The target was a DUF6966 domain-containing protein from Pseudomonadota.

Target sequence: MGPKTAELIDVLEELAILLESDGDNHWSRWMRKAKTLLQASDYSGITYLRSAYGGMGSFNDLVLGQSSEGGVFFWKPGYKELNDRLDGLRNKAAQLGAQIQRSQAE

Starting nanobody (VHH), numbered sequentially along the chain: QVQLVESGGGLVQAGGSLRLSCAASGITISTYAMAWYRQDPGKQRALVARIFRSGTITYDDSVKGRFTISRDNAKNTVHLQMNSLKPEDTAVYYCNARSYATDANYWGQGTQVTVSS

The two are predicted to dock like this:
């Protein structure tokens, strides 16, 4: 396992924990599945991860910290820091995924 | 042989401060997620603070604003600065090193922190 793949696995764990902390089990399960594939040296995990980053309504469009109680929308306390962390991790995972995919094509 | 050795525990009055240190040998901590856990008698270990390989930090809610985790990769050490200590912070504190890539998971032997009222 190369150093970029080891780094990506750690990023995916961080990302999954962050998503779960806001109750997003859909994207957390996606990140954990990609992580599990890569832990087993199954590089289809890269293709699977990267498929999250396309189209309207994709992982790229995700915003955390939203809540609705009794049909009333509000932002959870700390939502700005939550989304800053999401943006950083989301971008890092995309970066590493693209780098790993390029190195495999060569 | 991997070894994590905690130090800096002890007895302190409520409102006081302690700084825990964890010296690692046999691994290079820069490629690990490093954490401090606590254990109360008869309970499972609970996460207090974690610093990911990326430098991202998470804290248990009960210690936010009072405790600070830091790592010194050059010295291969991790610290927990514990400020505004409360009797409820009394526990054995453990250093943990985890690699999610390899599933490696190492523990220190623990250091007692006792906060008197």
């Amino acid at each position: 396992m190369g150093p970029k793949t080891a780094e990506l696995i750690d990023v995916l764990e961080e990302l999954a924990i962050l998503l779960e902390s806001d109750g997003d089990n859909h994207w957390s399960r996606w990140m954990r599945k990609a992580k599990t594939l890569l832990q087993a040296s199954d590089y289809s995990g890269i293709t699977y991860l990267r498929s999250a980053y396309g189209g309207m309504g994709s992982f790229n469009d995700l915003v955390l910290g939203q809540s609705s109680e009794g049909g009333v929308f509000f932002w959870k306390p700390g939502y700005k820091e939550l989304n800053d962390r999401l943006d950083g991790l989301r971008n890092k995972a995309a970066q590493l995924g693209a780098q790993i995919q390029r190195s495999q094509a060569e | 042989q991997v070894q994590l050795v905690e130090s800096g525990g002890g007895l302190v009055q409520a409102g006081g401060s302690l700084r825990l240190s964890c010296a690692a040998s046999g691994i290079t901590i820069s490629t690990y997620a490093m954490a401090w856990y606590r254990q109360d008698p008869g309970k499972q270990r609970a996460l207090v603070a974690r610093i990911f390989r990326s430098g991202t930090i998470t804290y248990d809610d009960s210690v936010k604003g009072r405790f600070t985790i830091s790592r010194d990769n050059a010295k291969n050490t991790v610290h927990l600065q514990m400020n505004s200590l409360k009797p409820e912070d009394t526990a054995v504190y453990y250093c943990n090193a985890r690699s999610y890539a390899t599933d490696a998971n190492y523990w220190g032997q623990g250091t007692q922190v006792t906060v008197s009222s």

Every structure described here, and every gain or loss, was a computational estimate rather than a measurement.

## Mutant 1: A101S

The replacement A101S, in the binder's CDR3, was computed to be unfavorable. In the starting design, the methyl group of A101 rested against A6 and I9 on a target helix. With serine, the binder could not be placed reliably. Serine is nearly the same size but polar, so a likely cost was putting a hydroxyl against two nonpolar side chains that could offer it no hydrogen bond.

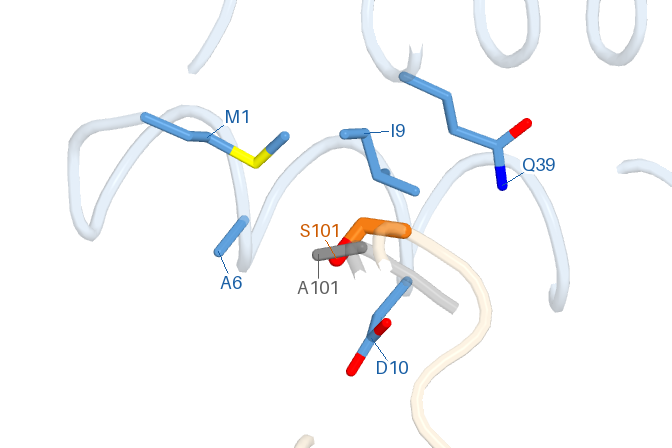
A101S overlaid on the starting pose near target A6, I9 and D10, with the old side chain gray, the new one orange and target residues blue. Throughout, dashed lines are the polar contacts of just the one model drawn; the text follows the consensus of the predictions, so the two can differ.

## Mutant 2: F52K/T56N

The calculation disfavored the CDR2 pair F52K/T56N. The binder's F52 had lain against target E14 and I17, while T56 hydrogen-bonded to E14, and the mutant gave no dependable model of the complex. Lysine might seem suited to a nearby glutamate, but it lacks the broad nonpolar face that covered I17. With two simultaneous replacements, this mutant alone could not show which was responsible.

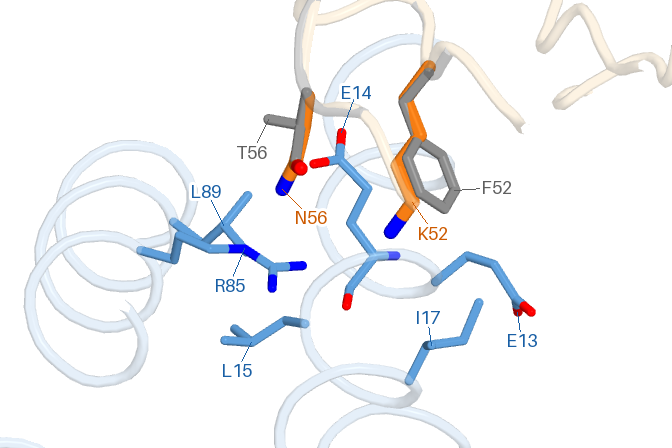
F52K/T56N superimposed on the starting pose, with target E14, I17 and R85.

## Mutant 3: D103N

For D103N in CDR3, the predicted effect was negative. The binder's D103 only grazed target Q39, yet exchanging its carboxylate for a neutral amide left the binding arrangement uncertain. So faint a contact did not explain the result, although the charge may have mattered. The starting sequence remained the working design.

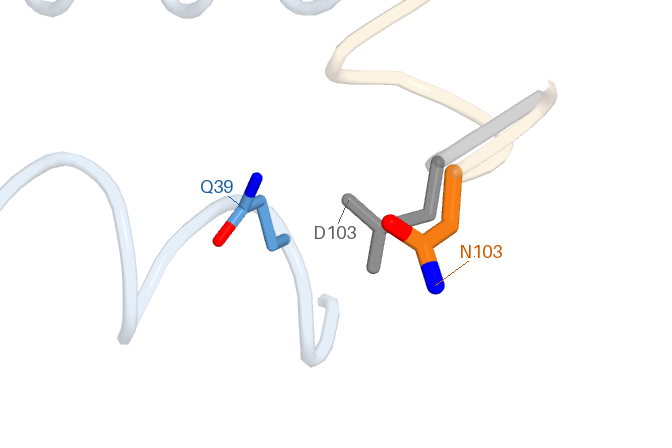
D103N beside target Q39, drawn on the starting pose.

## Mutant 4: D103E

D103E was favored by the calculation. Glutamate kept the negative charge and extended the side chain by one methylene, but like aspartate it only brushed target Q39. The contacts therefore offered no clear reason for the gain. Taken with D103N, the result suggested that an acid suited this position and that extra reach helped. This mutant became the working design.

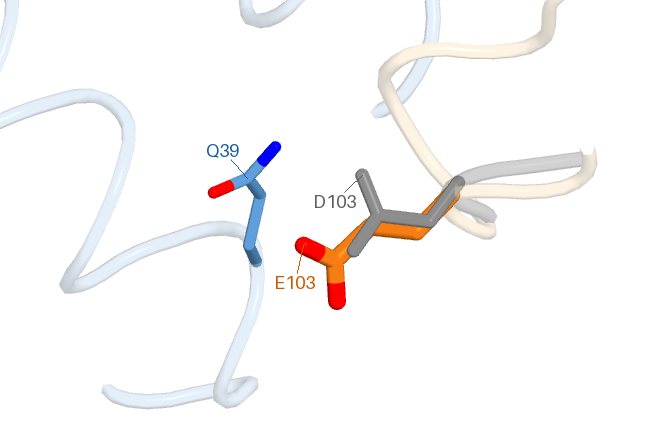
D103E in close-up with target Q39.

## Mutant 5: T56N

On its own, T56N had a positive predicted effect and was carried forward with D103E. The binder's N56 preserved threonine's hydrogen bond to target E14 and added close contact with both E14 and R85. In CDR3, Y100 also came to rest against target D10.

Asparagine carries its polar groups one bond farther out than threonine, which plausibly let it span the two target residues. The result also pointed to F52K as the likelier problem in mutant 2, though the background now differed at position 103.

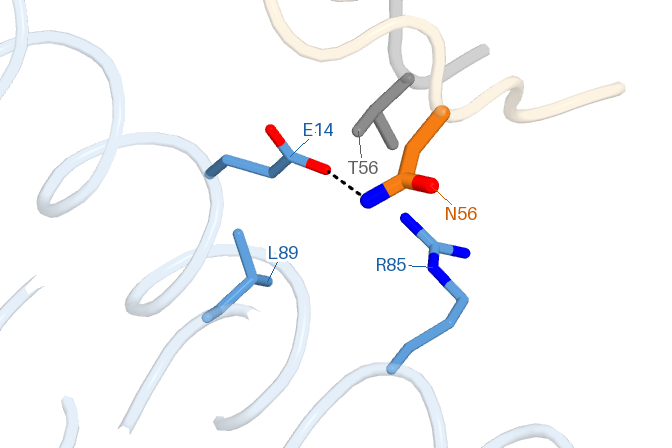
T56N with target E14, R85 and L89.

## Mutant 6: T31I/Y100A

The combination T31I/Y100A was computed to be favorable. Position 31, in CDR1, made only marginal contact with target D10 as either threonine or isoleucine. More changed in CDR3, where Y100 had leaned on target D10 and E13 and hydrogen-bonded to Q39 through its backbone. A100 sat against I9 and E13, kept the Q39 bond and formed a second backbone hydrogen bond, to D10. The binder's R98 gained a salt bridge with target E13, while N56 lost its close packing with E14 but kept the hydrogen bond.

Removing the large ring may have let the loop settle closer to the helix, but neither replacement was tested alone, so the credit could not be assigned. Both joined the working design.

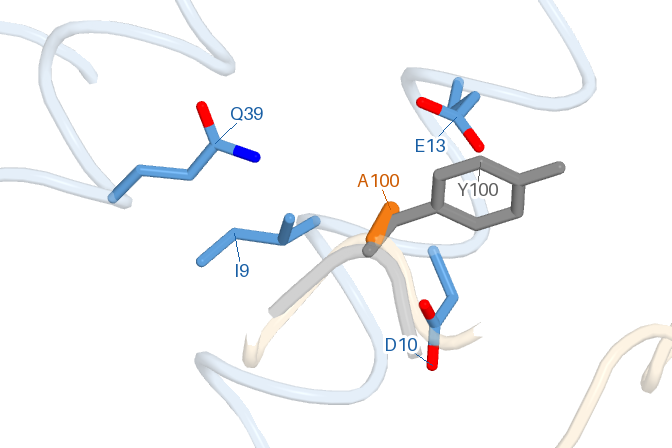
Y100A among target I9, D10, E13 and Q39.

## Mutant 7: A100L

A100L was strongly disfavored by the calculation. The binder's A100 had fitted against target I9 and E13 with its backbone bonded to D10 and Q39, and with leucine no trustworthy placement emerged. A branched side chain may have held the backbone too far from those partners. Since tyrosine had been accommodated earlier with a different set of contacts, any size limit probably belonged to this particular fit of the loop.

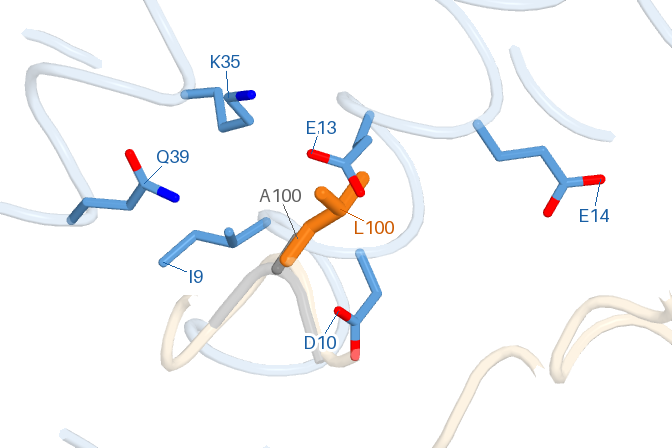
A100L modelled onto the working design's pose, near target I9, D10, E13 and Q39.

## Mutant 8: N56D

The predicted effect of N56D was strongly negative. The binder's N56 had hydrogen-bonded to target E14 while lying against R85, whereas the mutant's position on the target was unresolved. Aspartate has almost the same shape, but it lacks the amide's hydrogen-bond donor and would put a negative charge beside E14. Any attraction to R85 apparently did not compensate.

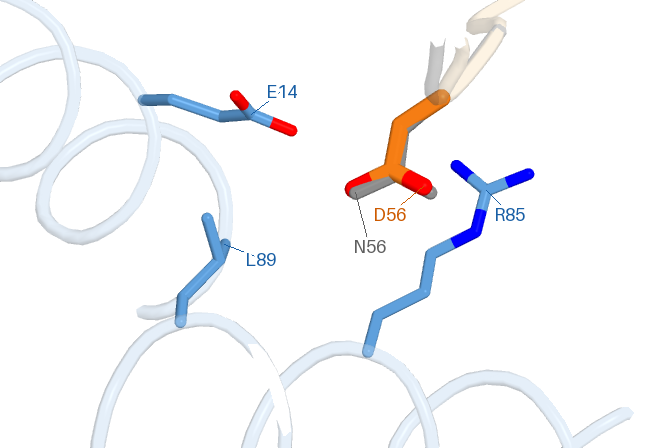
N56D overlaid on the working design's pose, with target E14 and R85.

## Mutant 9: E103L

E103L was computed to be highly unfavorable. In the working design, the binder's E103 by now lay firmly against target Q39, and the leucine mutant could not be docked with any certainty. Leucine offers bulk but neither charge nor hydrogen bonding. Both neutral residues tried here had fared worse than the acids they replaced, which suggested a role for the carboxylate, although no salt bridge was seen to account for it.

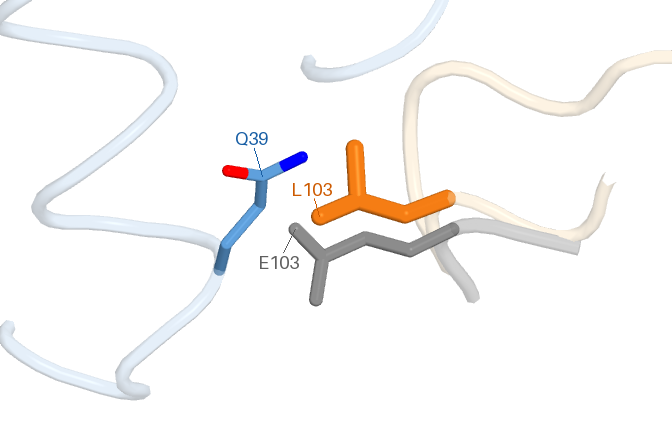
E103L next to target Q39, superimposed on the working design's pose.

## Mutant 10: S54H

The calculation strongly disfavored S54H in CDR2. The small hydroxyl of the binder's S54 had formed a hydrogen bond to target E14, alongside the one from N56. With histidine, the modelled complex was unreliable. An imidazole can also donate a hydrogen bond, but it is much larger and probably could not do so from the same spot without displacing the loop.

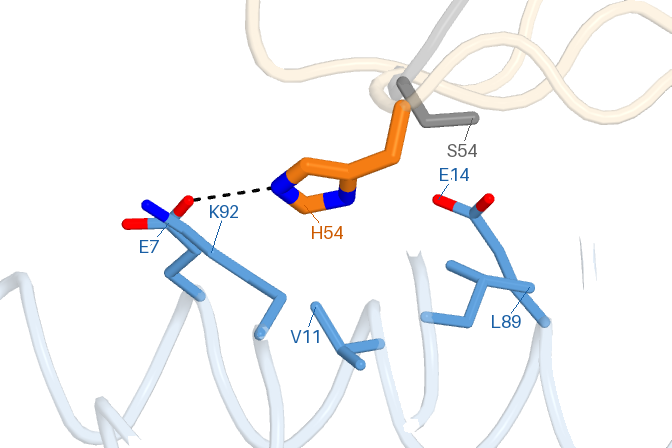
S54H with target E7, V11, E14, L89 and K92.

## Mutant 11: F52H

F52H had a large negative predicted effect. The binder's phenyl ring had covered target I17 and part of E14, and the histidine mutant found no convincing way to sit on the target. Histidine keeps a flat aromatic ring, but a smaller and more polar one. This suggested that the site needed nonpolar surface, in keeping with the earlier result for the pair containing F52K.

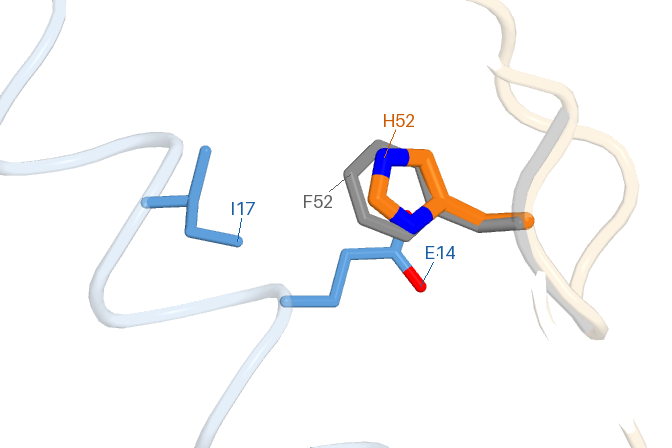
F52H drawn on the working design's pose against target E14 and I17.

## Mutant 12: N56Q

N56Q was computed to be markedly unfavorable. Glutamine offered the same amide with which the binder's N56 engaged target E14 next to R85, yet no dependable complex resulted. The extra methylene may have carried the amide past its partner, and it added flexibility. The matching chemical group was seemingly not enough without the matching length.

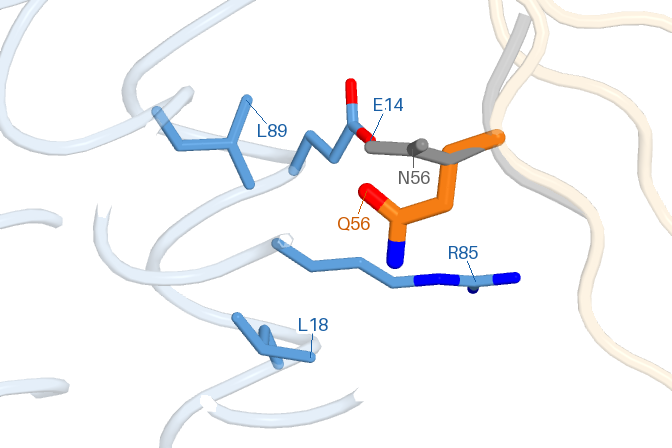
N56Q laid over the working design's pose, near target E14, L18, R85 and L89.

## Mutant 13: F52P/A100Y

Together, F52P/A100Y were heavily disfavored by the calculation. The pair altered two binder sites: F52 against target E14 and I17, and A100 against I9 and E13. The mutant's binding mode could not be established. Proline removes the aromatic face and constrains the backbone, while tyrosine restored the bulk present before mutant 6. Either could have contributed, and their effects could not be separated.

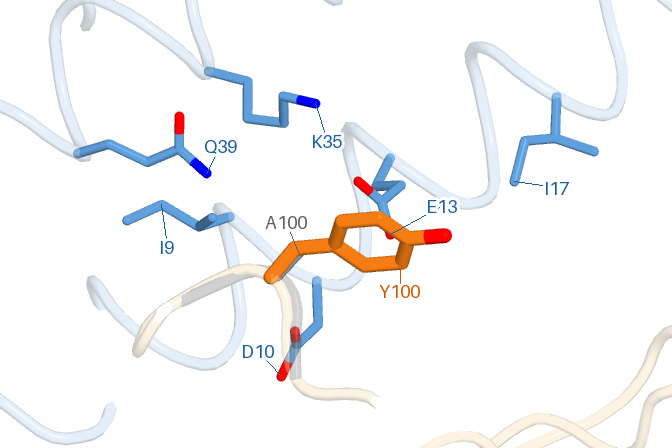
A100Y on the working design's pose, with target I9, D10, E13 and Q39.

## Mutant 14: R98N

For R98N in CDR3, the predicted effect was sharply negative. The binder's R98 had formed a salt bridge with target E13, though it also lay near the positive charge of K35. The asparagine mutant had no well-defined placement. A short, neutral side chain would remove both the attraction and the repulsion, so the result implied that the salt bridge was worth more than the proximity to K35 cost.

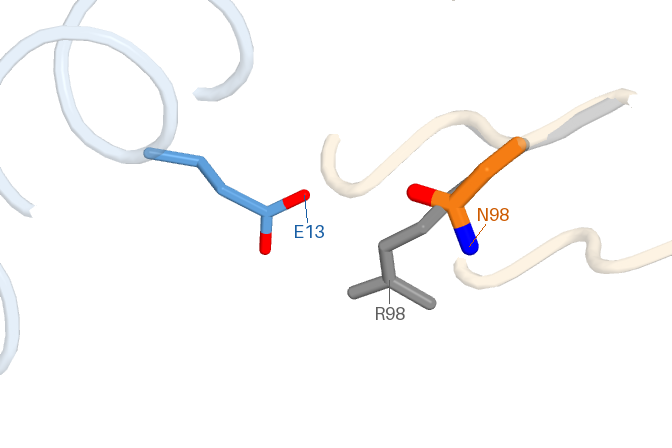
R98N and target E13, shown on the working design's pose.

## Mutant 15: N56S

N56S was computed to be very unfavorable. The binder's S56 still hydrogen-bonded to target E14, and it exchanged asparagine's packing against R85 for a hydrogen bond to that residue. Elsewhere, however, the binder's I57 lost a backbone hydrogen bond to R85, and A100 lost contact with target I9. The shorter side chain may have shifted how the whole binder sat, so that one new hydrogen bond came at a greater cost to other contacts.

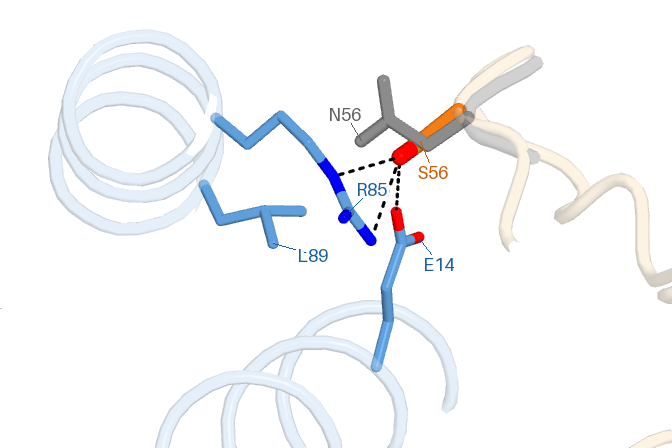
N56S in close-up with target E14, R85 and L89.

## Mutant 16: N56T

The reversion N56T was strongly disfavored by the calculation. It removed the amide that linked the binder to target E14 and R85, and left the complex poorly defined. Threonine had bonded to E14 in the starting design, so it was not inherently incompatible, but it probably lacked the reach to support R85 as well. The result agreed with mutant 5, and N56 stayed.

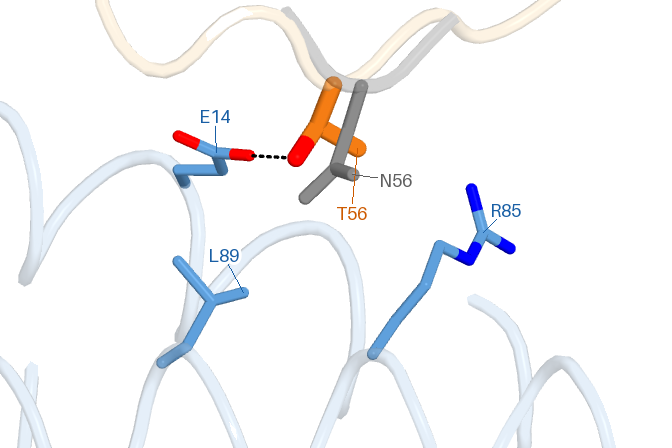
N56T superimposed on the working design's pose, beside target E14 and R85.

## The overall best design

Mutant 6 was the best overall, carrying T31I/T56N/Y100A/D103E relative to the start. The calculation favored it over the starting nanobody by a wide margin, though its predicted interface was only moderately certain.

Final sequence: QVQLVESGGGLVQAGGSLRLSCAASGITISIYAMAWYRQDPGKQRALVARIFRSGNITYDDSVKGRFTISRDNAKNTVHLQMNSLKPEDTAVYYCNARSAATEANYWGQGTQVTVSS

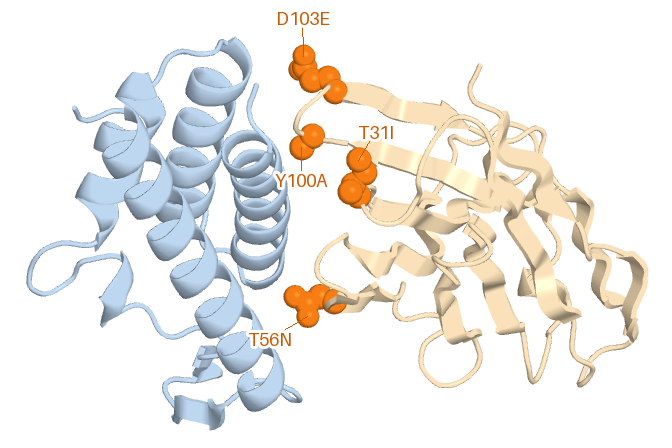
The whole final complex, with the target pale blue, the binder pale orange and the side chains that differ from the start as orange spheres.

## What the predictions favored

The modelled interface centered on an acidic helical face of the target, formed by E7, D10, E13 and E14, with nonpolar spots at A6, I9 and I17.

In the binder's CDR2, the predictions favored a nonpolar ring at 52 over target I17, and compact hydrogen-bond donors at 54 and 56 for E14. Asparagine outperformed all four alternatives at 56, apparently because it also reached R85. The binder's R53 formed a salt bridge with target D10, and the I57 backbone bonded to R85, but neither position was varied.

In CDR3, they favored arginine at 98 to pair with target E13, and alanines at 100 and 101 against I9, with both backbones bonded to D10. An acid, preferably glutamate, suited 103 beside Q39. The separate value of the binder's I31 remained unknown.

The predictions argued against polarity at binder positions 52 and 101, added bulk at 54 or in the final fit at 100, a negative charge or altered length at 56, and loss of the charges at 98 and 103.